Shaping a nanobody against Csx16

The methionine that begins Csx16, a CRISPR-associated protein from Gammaproteobacteria, offers a binder a flexible, greasy side chain. It belongs to a site formed mostly by strands and loops. The structures and binding outcomes described here all come from computation, not measurement.

Target sequence: MAVWFVSRHQGAIDWIKTQNIHIDHWVSHLEIDRIQANDIVIGTLPLHMVAQICEKGARFYCLSINLQESLRGQELTASQLAVQQCGLQPFFVKKL

Starting nanobody: EVQLVESGGGLVQAGGSLRLSCVASGIPISTKAMAWYRQPPGNERDWVATILGKFPDYADSVKGRFTVSRDNAKNTLYLQMNSLEPEDTATYYCWDFRNNIWGQGTLVTVSS

Here is the predicted structure of the unmutated complex.
Amino acid sequence: MAVWFVSRHQGAIDWIKTQNIHIDHWVSHLEIDRIQANDIVIGTLPLHMVAQICEKGARFYCLSINLQESLRGQELTASQLAVQQCGLQPFFVKKL
Amino acid sequence: EVQLVESGGGLVQAGGSLRLSCVASGIPISTKAMAWYRQPPGNERDWVATILGKFPDYADSVKGRFTVSRDNAKNTLYLQMNSLEPEDTATYYCWDFRNNIWGQGTLVTVSS
């Protein structure tokens, strides 16, 4: 039972380190087969992957970043993310 | 050795409030992913709430009525339960994700 942080963005990684949360696995890409029941997954993932996480009995937290349009598609530093409204928001997703 | 001890359970009338406590010993609670589960009489253990750092998550059935929080100075996890319903009757457990440790539970009975 582990906490996974899934991101390629160094700024997101630096931001989460300021949040006083113990992370067991730091990955750039989630391998769904490694996720077990009662795991926690943090990141920004497609809905179908979030649904698979939830189906396994794991919990998902979406990394919420309020980006200005001019920063879209750029790597962000922890300082830039601190200026944006960032947070973790839980989601449950079920494929119908 | 990590140990979790729940308290604060009891008998309460529908519409009432109760605050459960889970005191941890052996390690700091401050960075841990912690959860509350409940087991209604004769039923399976159901997820109630999770707290990850300062970020809570709740089962739909308790959202808006229950609040999970922690006090790092007291090494204690809380569950504030408001607007209690008879369906909330259960033994409540705190759970530590990392160590896979459960408390012994505290019984909450909600009478109508």

Numbering is sequential along each chain. Mutations are always in the binder, and the residues they contact are the target's.

At the start, the binder's CDR1 loop (including positions 30 to 32) lies along target Asn20 and His22. CDR2 (50 to 57) covers a hydrophobic patch around target Ile21 and Tyr61, while CDR3 (95 to 100) reaches target Met1, Asp24 and Ile40. From the binder's framework, Tyr37 hydrogen-bonds to target Asn38 and Trp47 rests on target Arg59.

1. Serine 30 goes to alanine and threonine 31 to glycine. The serine grazes target Asn20, while the threonine rests on it and pairs with the His22 backbone. Is this design predicted to be the better binder? Result: Yes, predicted better, and both mutations are kept. Gly31 retains the backbone hydrogen bond, suggesting that a side chain is unnecessary here.

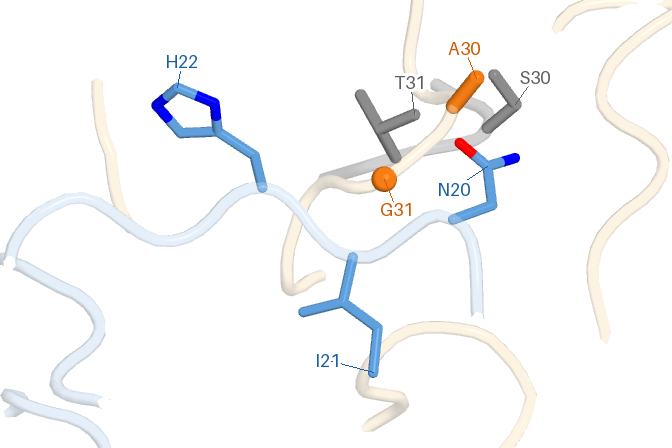
Threonine 31 to glycine and serine 30 to alanine near Asn20 and His22, with old side chains gray, new ones orange and target residues blue. These views use one predicted model apiece and draw its polar contacts as dashes; the discussion ignores those that don't recur across predictions.

2. Phenylalanine 55 goes to tyrosine and aspartate 57 to serine. The ring contacts target Trp15, Gln19, Ile21, Gly87 and Leu88, and the aspartate meets Pro90. Does this make a better or a worse binder? Result: A far worse one is predicted, so design 1 stays. No reliable binding arrangement emerges, leaving the cause unclear.

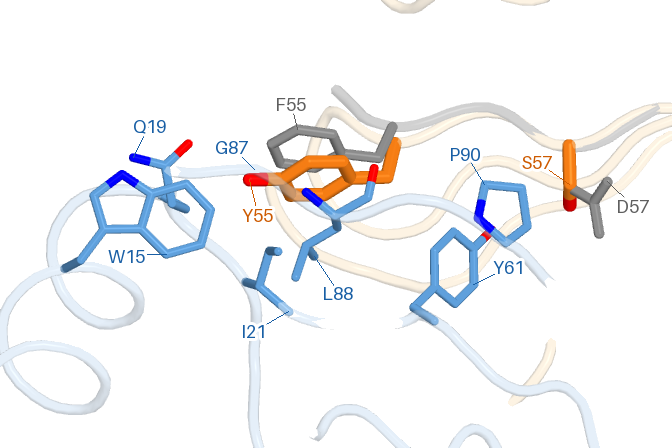
Phenylalanine 55 to tyrosine and aspartate 57 to serine, laid onto the earlier pose near target Tyr61, Leu88 and Pro90.

3. Phenylalanine 97 goes to tyrosine and arginine 98 to histidine. The phenylalanine skims target Met1, Asn38 and Arg59, while the arginine hydrogen-bonds to His22 and forms a salt bridge with Asp24. Does this bring stronger binding than the best design so far? Result: No, predicted binding is about level, and neither mutation is kept. Tyr97 settles against Met1 and Ile40, while His98 meets Val3 and His22 and hydrogen-bonds to Asp24. Added packing may offset the lost salt bridge.

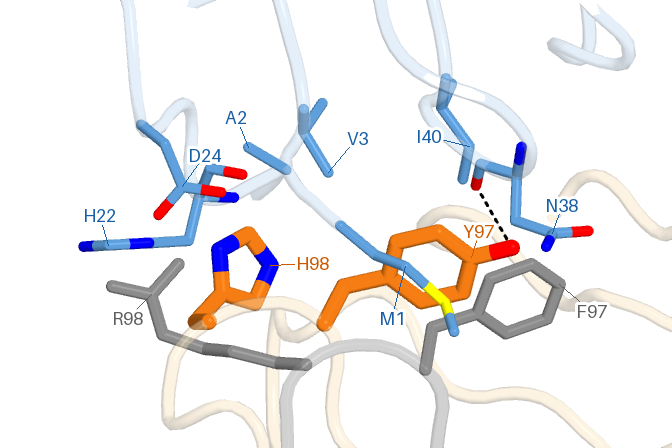
Phenylalanine 97 to tyrosine and arginine 98 to histidine near target Met1, His22, Asp24 and Ile40.

4. Lysine 32, which has no lasting target contact, goes to histidine, and the loosely seated phenylalanine 97 to tyrosine. Is this design predicted to bind better? Result: Yes, predicted far better, and both mutations carry forward. Tyr97 lies against target Met1, Ala2, Val3 and Ile40 and hydrogen-bonds to the Asn38 backbone, while binder Tyr37 engages Met1 and Asn38. A ring anchored by its hydroxyl plausibly explains the gain, though His32, also without a steady partner, could help indirectly.

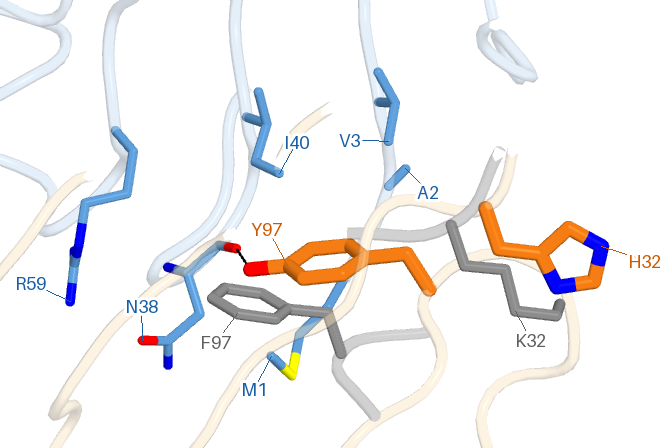
Phenylalanine 97 to tyrosine and lysine 32 to histidine, with target Met1, Val3, Asn38 and Ile40.

5. Glycine 53 goes to leucine and phenylalanine 55 to histidine. The glycine brushes target Ile21, while the phenylalanine covers Gly87 and Leu88 and bonds through its backbone to Tyr61. Is the binder better or worse for it? Result: Neither; it is predicted comparable, and design 4 stays. Leu53 reaches Gln19 and Ile21. His55 keeps the Tyr61 bond and adds one to the Leu88 backbone, so a polar ring seems tolerable.

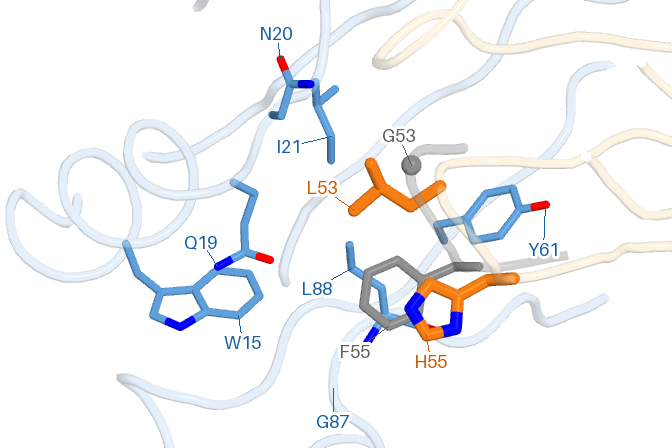
Phenylalanine 55 to histidine and glycine 53 to leucine near target Gln19, Ile21, Tyr61 and Leu88.

6. Threonine 50 goes to phenylalanine, glycine 53 to isoleucine and arginine 98 to histidine. The threonine grazes target Ile40 and Tyr61, the glycine grazes Ile21, and the arginine bonds to His22. Does binding strengthen? Result: No, predicted binding weakens greatly. Phe50 presses on Ile40, Arg59 and Tyr61, and Ile53 on Gln19 and Ile21, but His98 lacks the His22 bond. Binder Tyr37 loses target Met1 and Asn38, perhaps through crowding by the new ring.

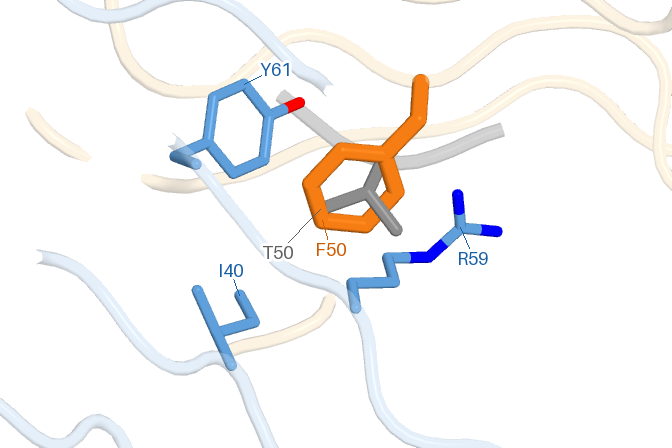
Threonine 50 to phenylalanine near target Ile40, Arg59 and Tyr61.

7. Threonine 50 goes to tyrosine, phenylalanine 55 to threonine and tyrosine 97 to methionine. They sit by target Ile40, Leu88 and Met1, respectively. Is this design predicted to be the better binder? Result: No, predicted far worse. The binder shifts, with Tyr50 against Ile40, Arg59 and Tyr61, Met97 against Ile21 and Ile40, and Thr55 disengaged. Removing two seated rings while adding bulk elsewhere probably spoils the fit.

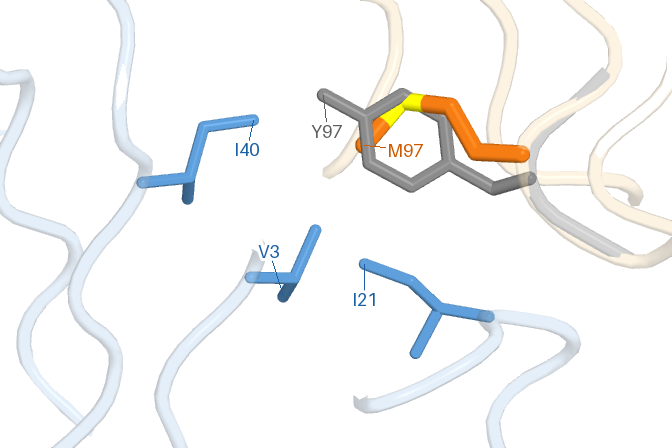
Tyrosine 97 to methionine near target Val3, Ile21 and Ile40, with the old binder laid onto the new pose.

8. Proline 56 goes to lysine and tyrosine 97 to phenylalanine. The proline skims target Tyr61 and Pro90, and the tyrosine bonds to the Asn38 backbone. Would you expect a better or a worse binder? Result: A far worse one is predicted. Lys56 finds no steady partner. Phe97 meets Ile40 and Arg59 but loses the bond and the target's first residues. The missing hydroxyl is a likely cause, though removing proline may also loosen CDR2.

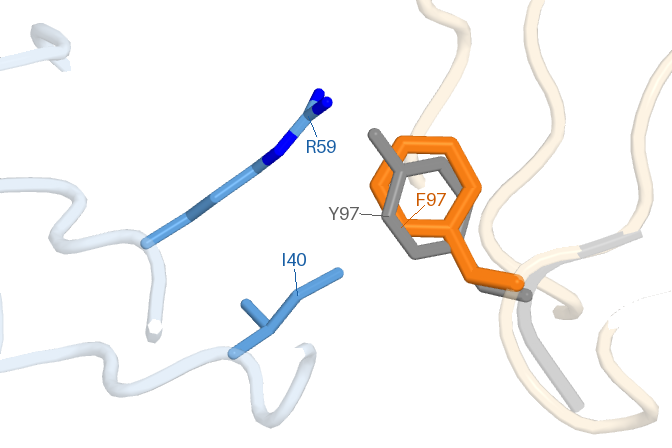
Tyrosine 97 to phenylalanine near target Ile40 and Arg59, with the old binder laid onto the new pose.

9. Glycine 53 goes to tyrosine and asparagine 100 to isoleucine. They lightly touch target Ile21 and Met1, respectively. Does this bring stronger binding? Result: No, predicted binding is much weaker. Tyr53 lies on Gln19 and Ile21, as the tolerated leucine does in design 5, and Ile100 makes no lasting contact. The contacts do not explain so large a drop.

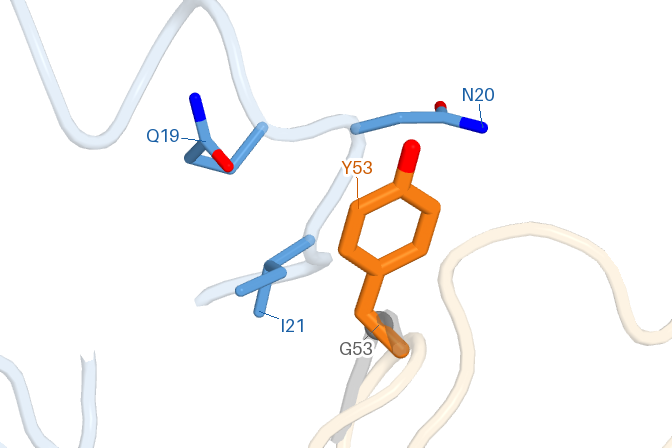
Glycine 53 to tyrosine near target Gln19, Asn20 and Ile21.

10. Glycine 53 goes to arginine, phenylalanine 55 to asparagine and tyrosine 97 to methionine. Their neighbours include target Ile21, Leu88 and Met1, respectively. Is this design predicted to bind better? Result: No, predicted far worse. The binder cannot be placed with confidence. As in design 7, losing both rings may be responsible.

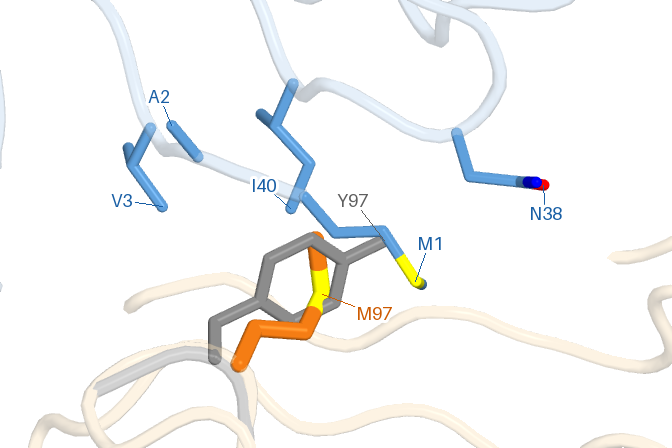
Tyrosine 97 to methionine, laid onto the earlier pose near target Met1, Asn38 and Ile40.

11. Tyrosine 97 goes to isoleucine and arginine 98 to lysine. They hydrogen-bond to target Asn38 and His22, respectively. Does the binder become better or worse? Result: Worse, by prediction. Lys98 forms a salt bridge with Asp24, but Ile97 holds only Met1, and binder Tyr37 loses target Met1 and Asn38. The charge pair apparently cannot make up for the tyrosine's reach and hydrogen bond.

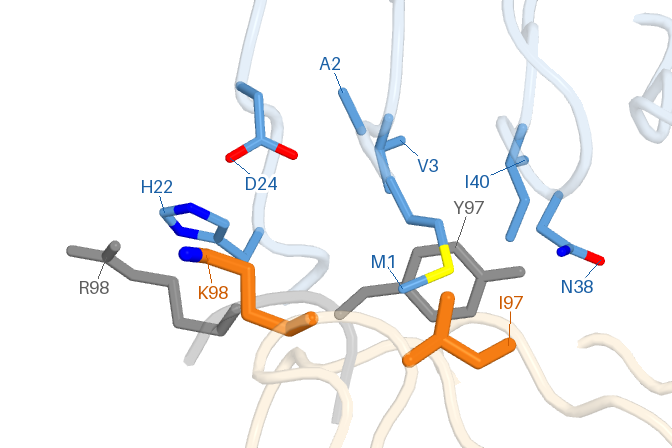
Tyrosine 97 to isoleucine and arginine 98 to lysine near target Met1, His22, Asp24 and Asn38.

12. Glycine 31 goes to alanine and threonine 50 to proline. The glycine pairs with the target's His22 backbone, and the threonine brushes Ile40 and Tyr61. Does binding exceed that of the best design so far? Result: No, predicted binding weakens. Ala31 keeps the bond and adds contact with Asn20, while Pro50 touches what threonine does. The contacts offer no explanation, though proline might strain the backbone.

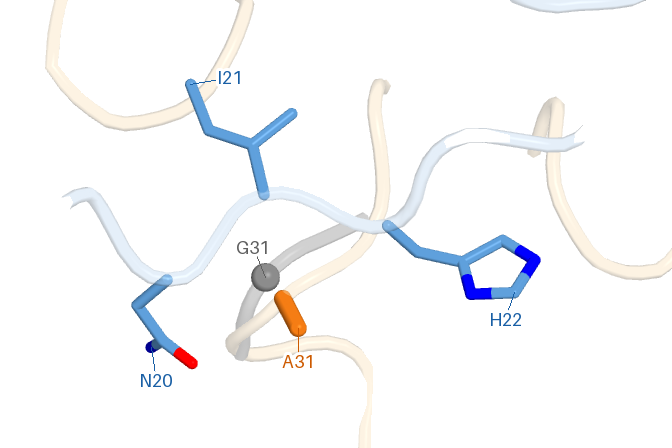
Glycine 31 to alanine near target Asn20, Ile21 and His22.

13. Lysine 54 goes to histidine, proline 56 to histidine and aspartate 57 to tyrosine. The lysine grazes target Gln19, and the others adjoin Pro90. Is this design predicted to be the better binder? Result: No, predicted far worse. His54 engages Gln19 and Asn20, Tyr57 engages Tyr61, Leu88 and Pro90, and His56 sits free. The binder shifts and its Tyr37 leaves target Met1 and Asn38, so the local gains seem to cost contacts elsewhere.

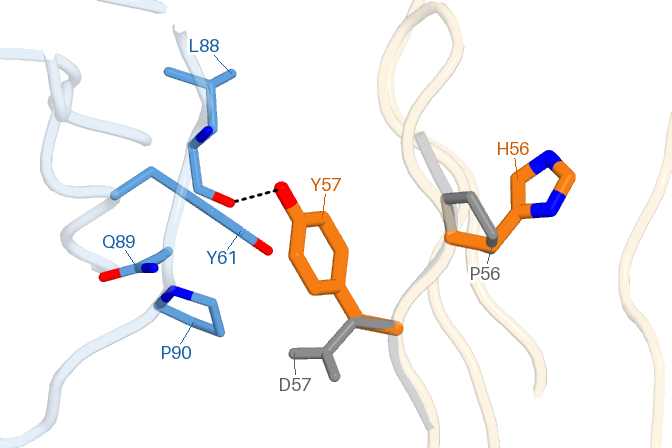
Aspartate 57 to tyrosine and proline 56 to histidine near target Tyr61 and Pro90, with the old binder laid onto the new pose.

14. Leucine 52 goes to histidine, aspartate 57 to alanine and asparagine 100 to glutamine. The leucine nestles among target Ile21, Ile42, Tyr61 and Leu88, the aspartate meets Pro90, and the asparagine skims Met1. Does this give a better or a worse binder? Result: A far worse one is predicted, with no dependable placement. A polar histidine in that greasy patch is a plausible cause, but it is not tested alone.

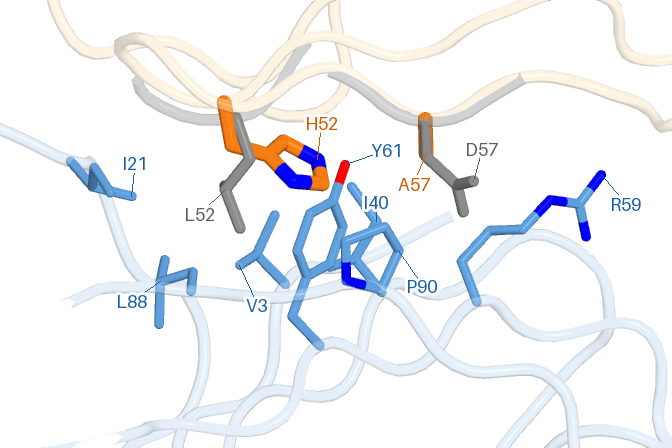
Leucine 52 to histidine and aspartate 57 to alanine, laid onto the earlier pose near target Ile21, Tyr61 and Pro90.

15. Phenylalanine 55 goes to tyrosine, aspartate 57 to asparagine and asparagine 100 to lysine. The ring covers target Gly87 and Leu88, the aspartate rests on Pro90, and the asparagine brushes Met1. Does binding strengthen? Result: Yes, stronger binding is predicted, and all three mutations are kept. Tyr55 adds packing against Tyr61, Asn57 stays on Pro90, and Lys100 bonds to the Met1 backbone and forms a salt bridge with Asp24. Lysine's reach and charge may matter, since Tyr55 also appears in the poorly faring design 2.

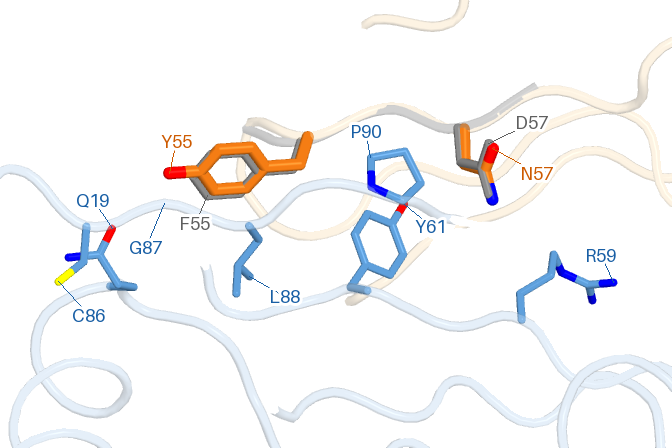
Phenylalanine 55 to tyrosine and aspartate 57 to asparagine near target Tyr61, Leu88 and Pro90.

16. Asparagine 57 goes to glycine and tyrosine 97 to arginine. The asparagine touches target Pro90, and the tyrosine spans Met1, Ala2, Val3 and Ile40. Is this design predicted to bind better? Result: No, predicted far worse. Gly57 trades Pro90 for a backbone bond to Tyr61. Arg97 retains Ile40 and the Asn38 backbone bond but leaves the target's first residues, suggesting that the bond needs the ring's packing too.

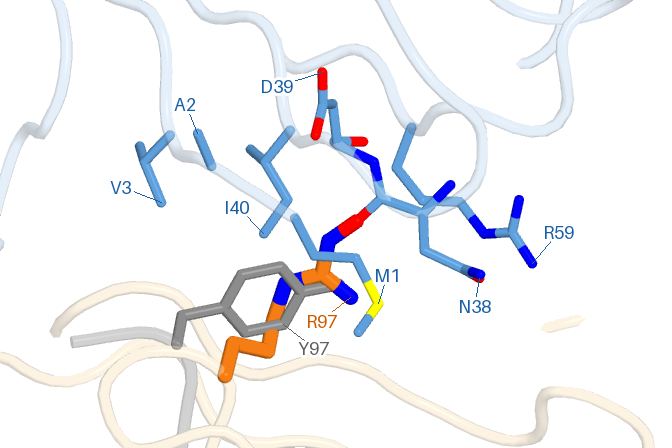
Tyrosine 97 to arginine near target Met1, Asn38 and Ile40.

17. Asparagine 57, resting on target Pro90, goes to tryptophan, and tryptophan 95, resting on Met1, to methionine. Does this bring stronger binding than the best design so far? Result: No, predicted binding weakens greatly. Trp57 spreads across Arg59, Phe60, Tyr61, Pro90 and Phe91, and Met95 still meets Met1, but binder Tyr55 loses its packing against target Tyr61. Either crowding at 57 or the lost ring at 95 could be responsible.

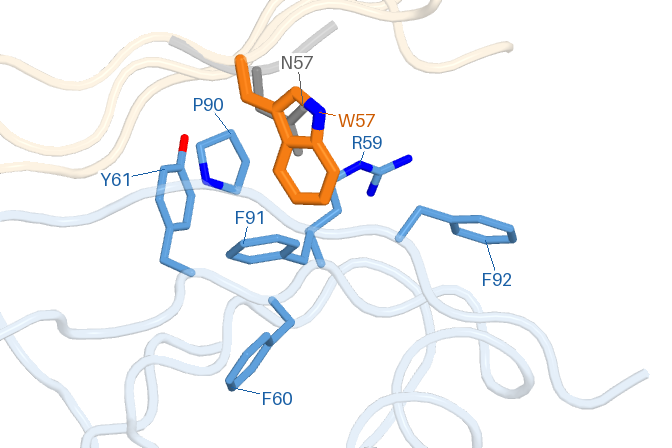
Asparagine 57 to tryptophan near target Arg59, Tyr61, Pro90 and Phe91.

Design 15 is the best overall, predicted to bind far better than the start through a confidently modelled interface. It carries serine 30 to alanine, threonine 31 to glycine, lysine 32 to histidine, phenylalanine 55 to tyrosine, aspartate 57 to asparagine, phenylalanine 97 to tyrosine and asparagine 100 to lysine.

Final sequence: EVQLVESGGGLVQAGGSLRLSCVASGIPIAGHAMAWYRQPPGNERDWVATILGKYPNYADSVKGRFTVSRDNAKNTLYLQMNSLEPEDTATYYCWDYRNKIWGQGTLVTVSS

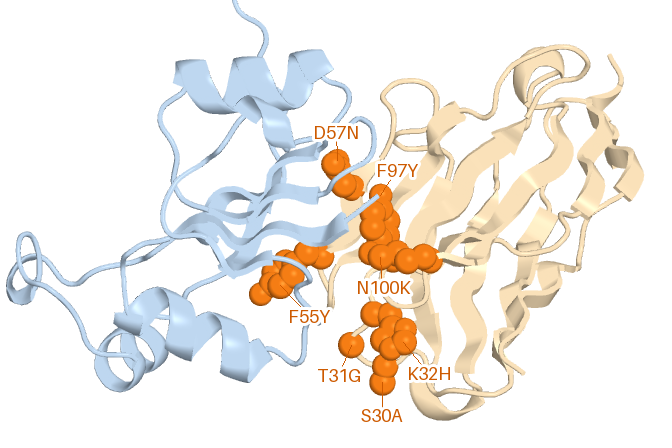
The whole final complex, with the target pale blue, the binder pale orange and side chains that differ from the start as orange spheres.

What does Csx16 want from a binder? Because the mutations come in groups, each preference is an inference. In CDR3, the predictions favor tyrosine at 97, covering the target's first residues and Ile40 while bonding to the Asn38 backbone, with binder Tyr37 and Trp95 also against target Met1. They favor long, basic side chains nearby, with Arg98 reaching target His22 and Lys100 reaching target Asp24.

In CDR2, the predictions favor a hydrophobic leucine at 52, an aromatic ring at 55 over target Leu88, and a modest polar side chain at 57 against target Pro90. In CDR1, glycine at 31 suffices for backbone pairing with target His22. They disfavor designs that replace Tyr97 or Pro56, make position 52 polar, or put large rings at 50 or 57, even when those rings add contacts.